Designing an antibody Fv against a Sigma 54 modulation/S30EA-like ribosomal protein

How can an antibody grip a surface where small alanines lie among charged side chains? The target, a Sigma 54 modulation/S30EA-like ribosomal protein from Actinocorallia (possibly a single domain of it), offers such a helix beside its N-terminal segment. Covering the nonpolar patches risks stripping water from the neighboring charges, which then need new partners. All structures and binding effects here are computed from modelled interfaces rather than measured.

Target sequence: MGPVTVHPGNRITPAMAAHAEARVAELLDGLGEPVLDATVRLSVLPDRGLPRPARARVSVRLRGRRVRAHAQAASPHGAVELMRARLAERLLRLG

Starting design: VH: QVQLQQSGAELMKPGASVKISCKATGYIFTYYALAWVKQRPGHGLEWIGEINPGNGNTNYNEKFKGKATFTADTSSNTAYMQLSSLTSEDSAVYYCARTLSNNRIYAYWGQGTTLTVSS VL: DIQMTQTTSSLSASLGDRVTISCRASQDISNYLNWYQQKPDGTVKLLIYYASLLRSGVPSRFSGSGSGTDYSLTISNLEQEDIATYFCQQAYSTPVTFGGGTKLEIK

Backbone model:
């Protein structure tokens, strides 16, 4: 039972949820401090006309702080990768 | 950094029991399952089973039920596998491995423990 | 139990070559397929997970592909350090099962 929980929304397959879990877990393993929990929300909006209908959000709780990131993309895979990149940037806290 | 440090090589006689340890550092021990894997020449890698140190739940490969018993000590961050009624077929290298998350992707592996069972 | 088959047990190639190692599952495993490298000293490392995702820190010359029952690991521009045995592993169901391994040697 790892610290990452994925909440798949509309149009998210079990395989995509598993992929999101693995990608976030890999990033958090590289972190030098304990992660208390991490929640990922992933969904695809049904409107065919939207250019970036996939959405990914993450909230990571650390001791004494919470870090969030989000992204939108054309596909769930793209949203997860962009969200992961933004999360990594925020976790480094390089001013 | 995540590390799994296993106990040293064992030389055992048939009929004995042995307990192999896997000490975990660098992460929250109760958050990740640990698996045990057997490697013999000619038999490849065999999954023995897994333990969740957070709740003590185990899942054994049916082939190894009655042979292997898993425990975990959360005060020392150490997982154990006991092998009973040893035979020459138990001679192998044994690994512990940690999952990446709630999955069976083994992101970190111990160095292996060689068990030799001979008369 | 899901059987994992690597039909090539040993493979020789030259430095700089591109090699492909195959893995077949006895049933559809929906990309729940991982690849591991075991060095001659026994050290085991995860290379690829979920069929095609590269583990952080693994050189980009490694790639994974496939779906359903048929999966492959490709090593481009083979280097001396790639001498190892490569195992596939399904994570679709328990018991977890591994392929028999493909030993890669450089001639």
């Amino acid at each position: 039972m790892g610290p990452v929980t994925v909440h798949p929304g509309n149009r998210i397959t079990p395989a995509m949820a598993a992929h999101a879990e693995a990608r976030v877990a890999e990033l958090l393993d590289g972190l030098g401090e304990p992660v208390l929990d991490a929640t990922v929300r992933l969904s695809v909006l049904p409107d065919r006309g939207l250019p970036r209908p996939a959405r990914a959000r993450v909230s990571v709780r650390l001791r004494g702080r919470r870090v969030r990131a989000h992204a939108q993309a054309a596909s769930p895979h793209g949203a997860v990768e962009l969200m992961r990149a933004r999360l990594a940037e925020r976790l480094l806290r390089l001013g | 950094q995540v590390q799994l440090q296993q106990s040293g090589a064992e030389l055992m006689k048939p009929g004995a029991s042995v307990k192999i340890s896997c000490k975990a550092t660098g992460y929250i021990f109760t958050y990740y399952a640990l698996a045990w894997v057997k490697q013999r020449p000619g038999h490849g890698l065999e999954w023995i089973g897994e333990i969740n140190p957070g709740n003590g739940n185990t899942n054994y490969n049916e082939k190894f039920k009655g042979k292997a018993t898993f425990t975990a000590d959360t005060s020392s961050n150490t997982a154990y596998m006991q092998l009973s009624s040893l035979t020459s077929e138990d001679s192998a290298v044994y690994y512990c491995a940690r999952t990446l998350s709630n999955n069976r992707i083994y992101a970190y592996w111990g160095q292996g423990t060689t068990l030799t069972v001979s008369s | 139990d899901i059987q994992m088959t690597q039909t090539t047990s040993s493979l020789s190639a030259s430095l700089g070559d591109r090699v492909t190692i195959s893995c077949r599952a006895s049933q559809d495993i929906s990309n729940y397929l991982n690849w591991y490298q075991q060095k001659p000293d026994g050290t085991v490392k995860l290379l690829i997970y979920y069929a095609s995702l590269l583990r952080s820190g693994v050189p980009s010359r490694f790639s994974g592909s496939g779906s359903g029952t048929d999966y492959s690991l490709t090593i481009s521009n083979l280097e001396q350090e790639d001498i190892a045995t490569y195992f596939c592993q399904q994570a679709y169901s328990t018991p977890v099962t591994f392929g028999g391994g493909t030993k890669l040697e450089i001639k």

Numbering runs sequentially along each chain. Antibody residues are labelled heavy or light, and all others belong to the target.

1. Heavy L100S alters a CDR-H3 leucine that rests against Ala22, Ala25 and Glu26 on the target helix. The variant should bind far less tightly than the starting design, which remains the running best. No reliable pose emerges, but serine is probably too small and polar to cover the alanines.

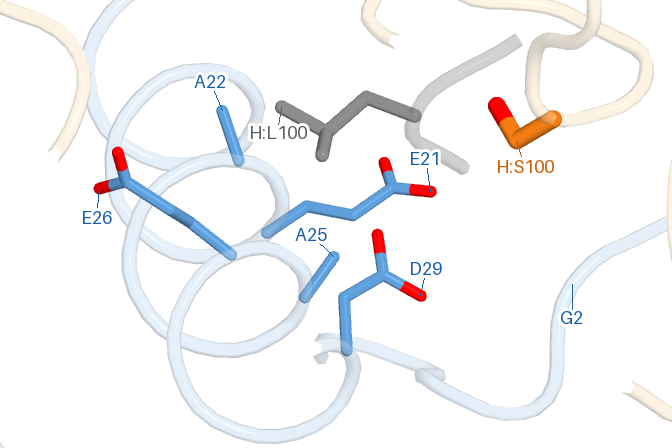
Heavy L100S, overlaid on the earlier pose near Ala22, Ala25 and Glu26, with the old side chain gray, the new one orange and target residues blue. Only one of the repeated predictions is pictured each time, with dashes for its possible hydrogen bonds; the text goes by what most predictions agree on, which may be fewer bonds.

2. Heavy L100H puts histidine in place of the same leucine, over the same patch. With it installed, the Fv is predicted to be a greatly inferior binder, and leucine stays. The complex again cannot be modelled with confidence. Since restoring bulk does not help, the position seems to need nonpolar character or leucine's particular shape.

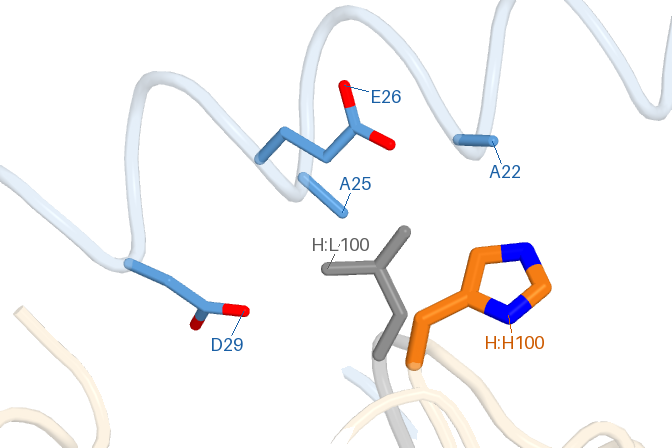
Heavy L100H beside Ala22, Ala25, Glu26 and Asp29.

3. Heavy N102W replaces a CDR-H3 asparagine that lies against Met1 and Gly2 and hydrogen-bonds to their backbone, while its own backbone bonds to Glu21. Predicted binding deteriorates sharply, so asparagine is retained. The variant's placement is uncertain, though a large indole may well crowd the target's N-terminus.

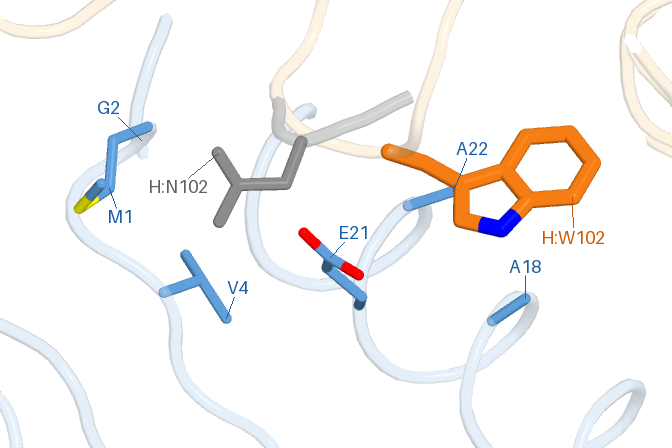
Heavy N102W, superimposed on the earlier pose near Met1, Gly2 and Glu21.

4. Heavy Y32F removes the hydroxyl from a CDR-H1 tyrosine that sits against Pro3. The modelled hold on the target becomes tighter, and this variant is the new running best. Phenylalanine keeps the proline contact. The hydroxyl has no evident partner on the target, so losing it may make the ring cheaper to bury.

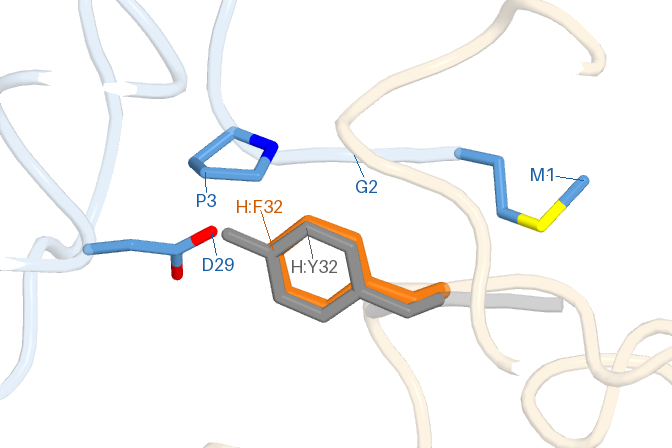
Heavy Y32F next to Pro3, with Met1, Gly2 and Asp29.

5. Heavy Y108S shortens a CDR-H3 tyrosine that leans on Asp29. The mutation is predicted to be roughly binding-neutral and is not carried forward. Serine makes no lasting contact with the target, but heavy Leu100 now touches Asp29 and light Arg55 forms a salt bridge to it. These shifts might offset the missing ring.

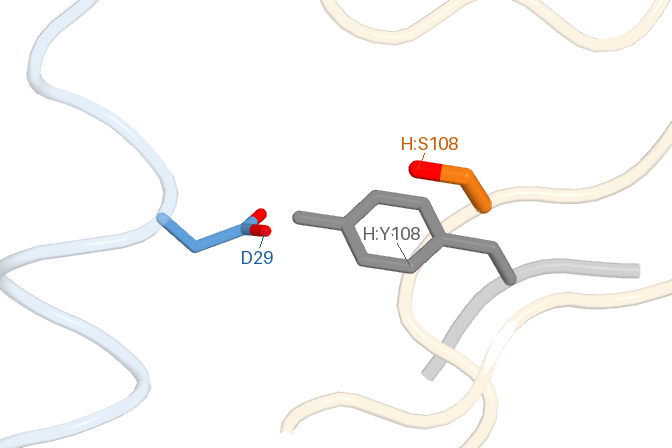
Heavy Y108S and the target's Asp29.

6. Light Y49R changes a framework tyrosine that covers Ala22 and Glu26 and hydrogen-bonds to the latter. Against the running best, it is predicted to leave the Fv a much poorer binder, and tyrosine stays. There is no dependable pose to inspect. Although arginine could in principle pair with Glu26, it gives up the aromatic ring and brings positive charge close to Arg23.

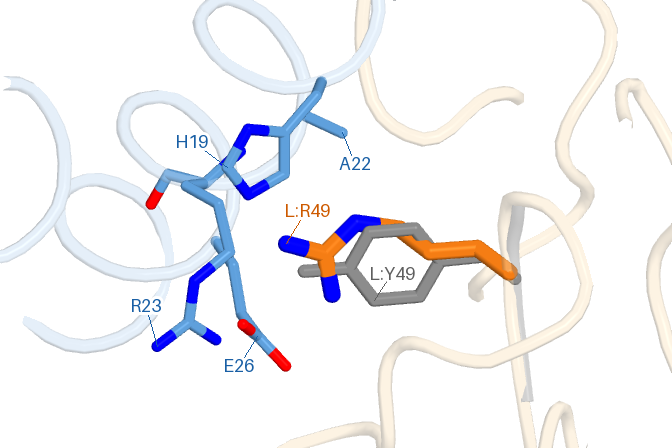
Light Y49R, laid onto the earlier pose beside Ala22, Arg23 and Glu26.

7. Heavy S101N enlarges a CDR-H3 serine that touches and hydrogen-bonds to Glu21. The variant should bind about as well as the running best, which is unchanged. Asparagine keeps the Glu21 bond, reaches Gly2 and Val4, and bonds to the Val4 backbone. However, heavy Tyr31 loses its bond to the Leu36 backbone and heavy Asn102 its bond to the Gly2 backbone, so gains and losses may cancel.

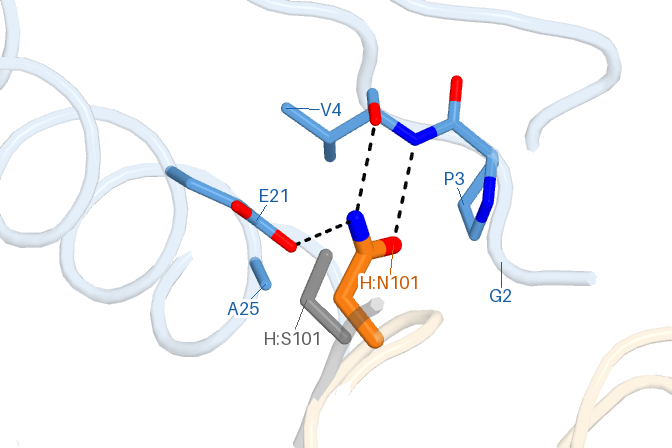
Heavy S101N among Gly2, Val4, Glu21 and Ala25.

8. Heavy N103Y places a ring where a CDR-H3 asparagine only grazes Glu21 and Ala22. The result is expected to be a far inferior binder and is set aside. Tyrosine reaches Ala18, but heavy Ser101 loses its hydrogen bond to Glu21 and heavy Asn102 leaves Met1. The added bulk probably disturbs the loop, costing more than the new contact repays.

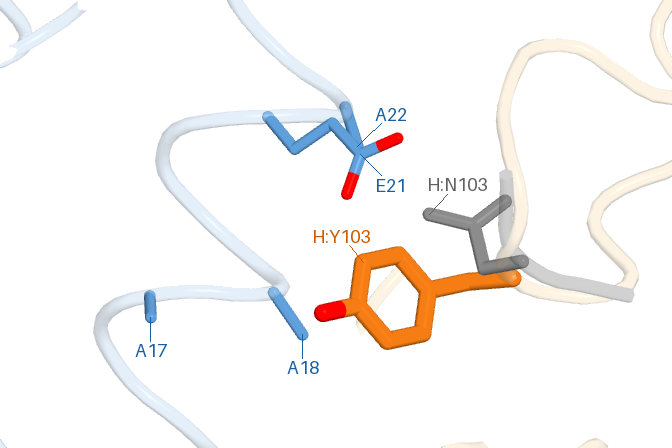
Heavy N103Y near Ala18, Glu21 and Ala22.

9. Light L53T exchanges a CDR-L2 leucine that lies across His19 and Arg23. Predicted binding holds about steady, and the running best keeps leucine. Threonine still touches Arg23 and hydrogen-bonds to His19, while light Ser56 gains bonds to Glu26 and Arg84. Polar contacts seem to compensate for the smaller nonpolar surface.

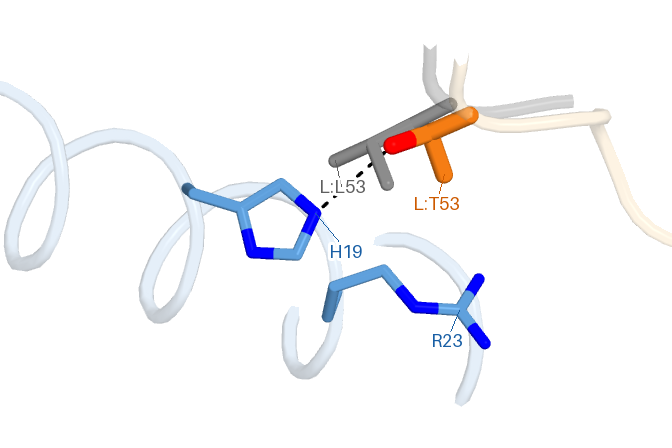
Light L53T facing His19 and Arg23.

10. Heavy Y108N substitutes asparagine for the tyrosine against Asp29. It leaves the computed hold looser, so tyrosine remains. Asparagine hardly reaches Asp29, and the neighbors rearrange much as they do with serine, except that heavy Ser101 also loses its packing against Glu21. The contacts do not clearly explain why the two small polar residues fare differently.

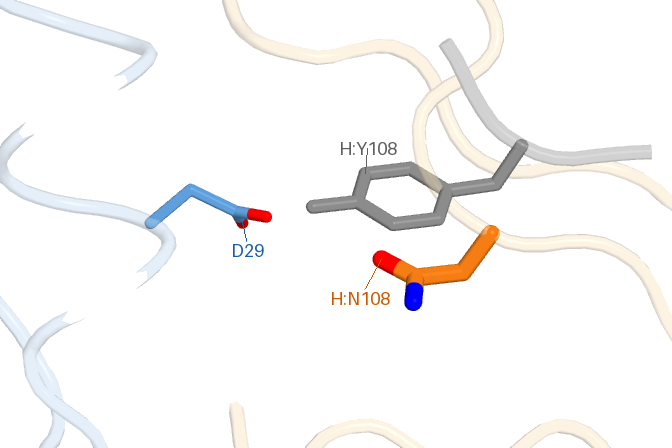
Heavy Y108N and the target's Asp29.

11. Light L53F replaces the leucine over His19 and Arg23 with an aromatic residue. This is a predicted gain for binding, and it joins heavy Y32F in the running best. Phenylalanine touches the same residues, and its flat face plausibly suits the imidazole and guanidinium groups. Asp29 also gains a hydrogen bond from heavy Tyr108 and a salt bridge from light Arg55, so part of the benefit may be indirect.

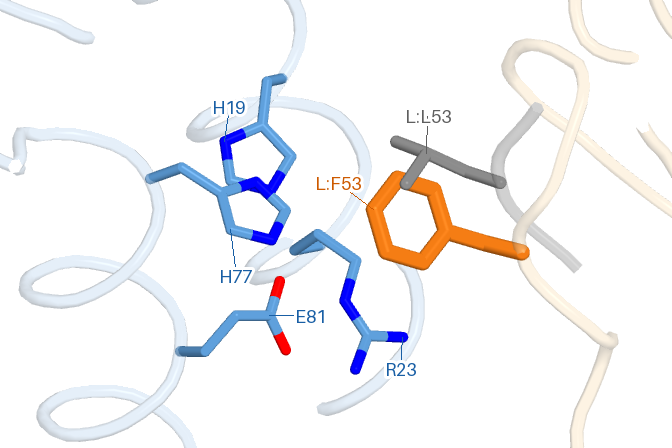
Light L53F with His19, Arg23, His77 and Glu81.

12. Heavy N102L makes nonpolar the asparagine that now touches Met1, bonds to the Gly2 backbone and uses its own backbone to bond to Glu21. The Fv is predicted to become a poorer binder, and the mutation is dropped. Leucine merely brushes Glu21 and no longer engages the N-terminus. Like tryptophan, it may be too bulky and hydrophobic for a position beside exposed backbone.

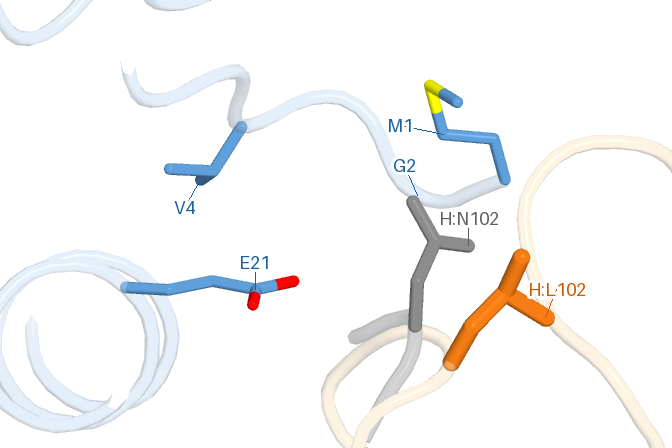
Heavy N102L near Met1, Gly2 and Glu21.

13. Light Y49G deletes the side chain that now spans Ala22, Arg23 and Glu26 and hydrogen-bonds to Arg23. The variant should bind less tightly than the running best, so tyrosine is kept. Glycine makes no stable contact, although light Phe53 picks up Ala22. Together with the arginine result, this suggests that the tyrosine's broad coverage of the helix is hard to replace.

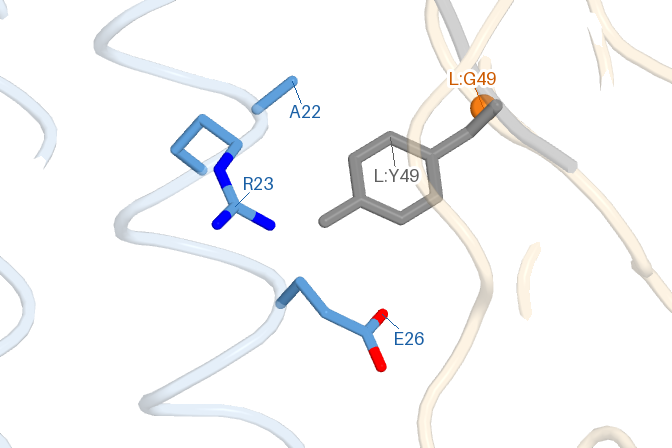
Light Y49G opposite Ala22, Arg23 and Glu26.

14. Light F53M trades the ring over His19 and Arg23 for a flexible chain. With it installed, the Fv is expected to be an inferior binder, and phenylalanine stays. Methionine touches both residues, but heavy Leu100 moves from Asp29 to Ala22, and the salt bridge between light Arg55 and Asp29 disappears. Hydrophobicity alone seems insufficient to match the ring.

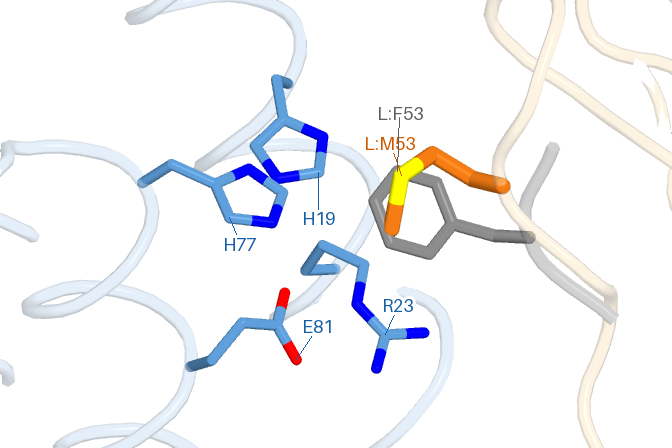
Light F53M with His19, Arg23, His77 and Glu81.

15. Heavy S101N again replaces the serine bonded to Glu21, this time with light Phe53 present. Predicted binding improves, and the mutation enters the running best. Asparagine touches Gly2, Val4, Glu21 and Ala25, with hydrogen bonds to Glu21 and the Val4 backbone that link helix and strand. Unlike in trial 7, no contacts are lost elsewhere, which may explain the difference. A mutation's value can depend on the sequence around it.

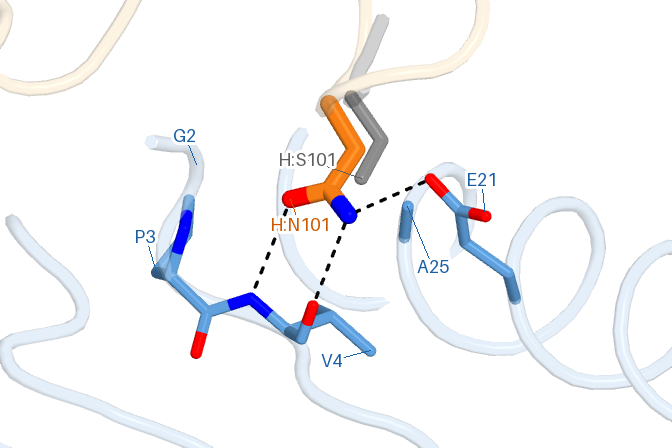
Heavy S101N beside Gly2, Val4, Glu21 and Ala25.

16. Heavy N102T puts threonine in place of the asparagine that contacts Met1, the Gly2 backbone and Glu21. The modelled hold is left much as it was, and asparagine remains. Threonine keeps the Met1 contact without the hydrogen bonds. Those bonds therefore appear dispensable in this background, and a compact, polar side chain may be what matters.

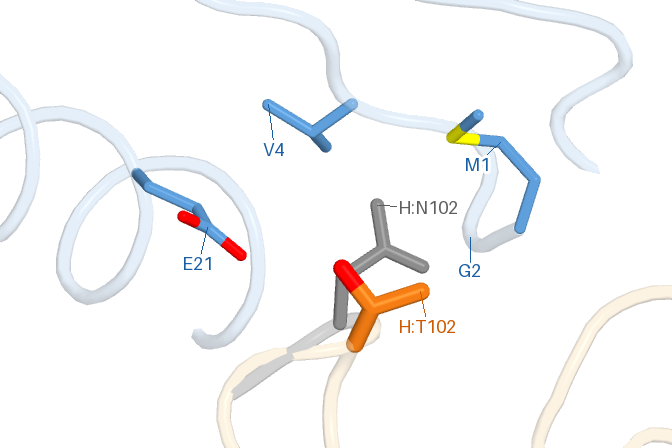
Heavy N102T near Met1, Gly2 and Glu21.

17. Light Y32F removes the hydroxyl from a CDR-L1 tyrosine resting on Ala18. It is computed to be about binding-neutral and is not adopted. Phenylalanine preserves the contact, suggesting that the ring does the work and the hydroxyl neither helps nor hinders much.

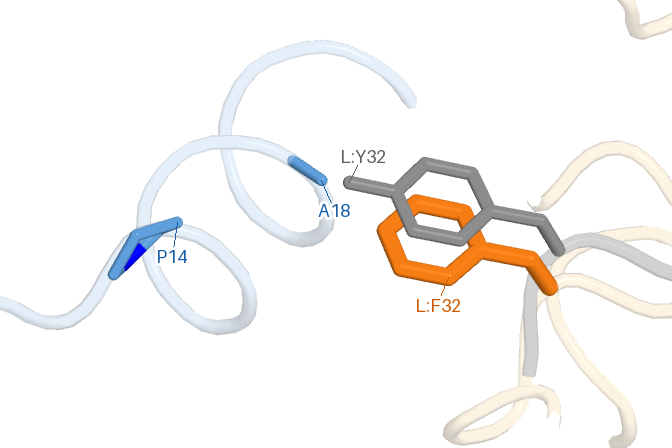
Light Y32F beside Pro14 and Ala18.

18. Heavy F32P substitutes proline for the CDR-H1 ring against Pro3. The Fv is predicted to be a far poorer binder, and phenylalanine is retained. The Pro3 contact vanishes, the pose shifts, and neighboring heavy Tyr31 loses its hold on Gly2 and Leu36. Besides removing the ring, proline probably distorts the loop backbone.

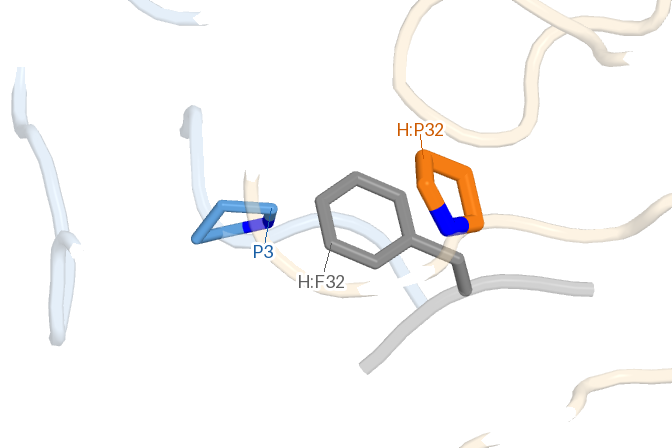
Heavy F32P and the target's Pro3.

The best design overall carries heavy Y32F/S101N and light L53F. It is predicted to bind far better than the starting design, and its interface is modelled with confidence.

Final design: VH: QVQLQQSGAELMKPGASVKISCKATGYIFTYFALAWVKQRPGHGLEWIGEINPGNGNTNYNEKFKGKATFTADTSSNTAYMQLSSLTSEDSAVYYCARTLNNNRIYAYWGQGTTLTVSS VL: DIQMTQTTSSLSASLGDRVTISCRASQDISNYLNWYQQKPDGTVKLLIYYASFLRSGVPSRFSGSGSGTDYSLTISNLEQEDIATYFCQQAYSTPVTFGGGTKLEIK

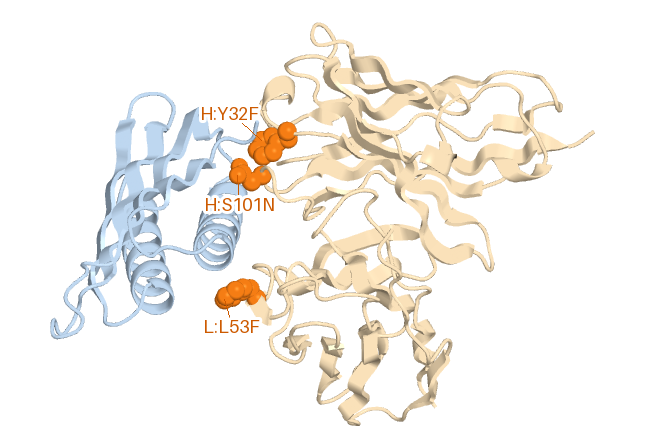
The whole final complex, with the target pale blue, the Fv pale orange and side chains that differ from the start shown as orange spheres.

For this target, the predictions favor nonpolar and aromatic coverage of the helix: leucine at heavy 100 over Ala25 and Glu26, tyrosine at light 49 across Ala22, Arg23 and Glu26, and phenylalanine at light 53 against His19 and Arg23. Either tyrosine or phenylalanine serves at light 32, on Ala18. At the target's N-terminus, they favor phenylalanine at heavy 32 against Pro3 and compact polar residues in CDR-H3. These are asparagine at heavy 101, bridging Glu21 and Val4 when light Phe53 is present, and asparagine or threonine at heavy 102.

The final model also has heavy Tyr31 bonded to the Gly2 and Leu36 backbone, and heavy Arg98 and light Arg55 paired with Asp29, although these positions are untested. Heavy Tyr108 meets Asp29 too, and serine is tolerated in its place. The predictions argue against polar residues at heavy 100, bulky ones at heavy 102 or 103, asparagine at heavy 108, proline at heavy 32, and giving up the rings at light 49 and 53.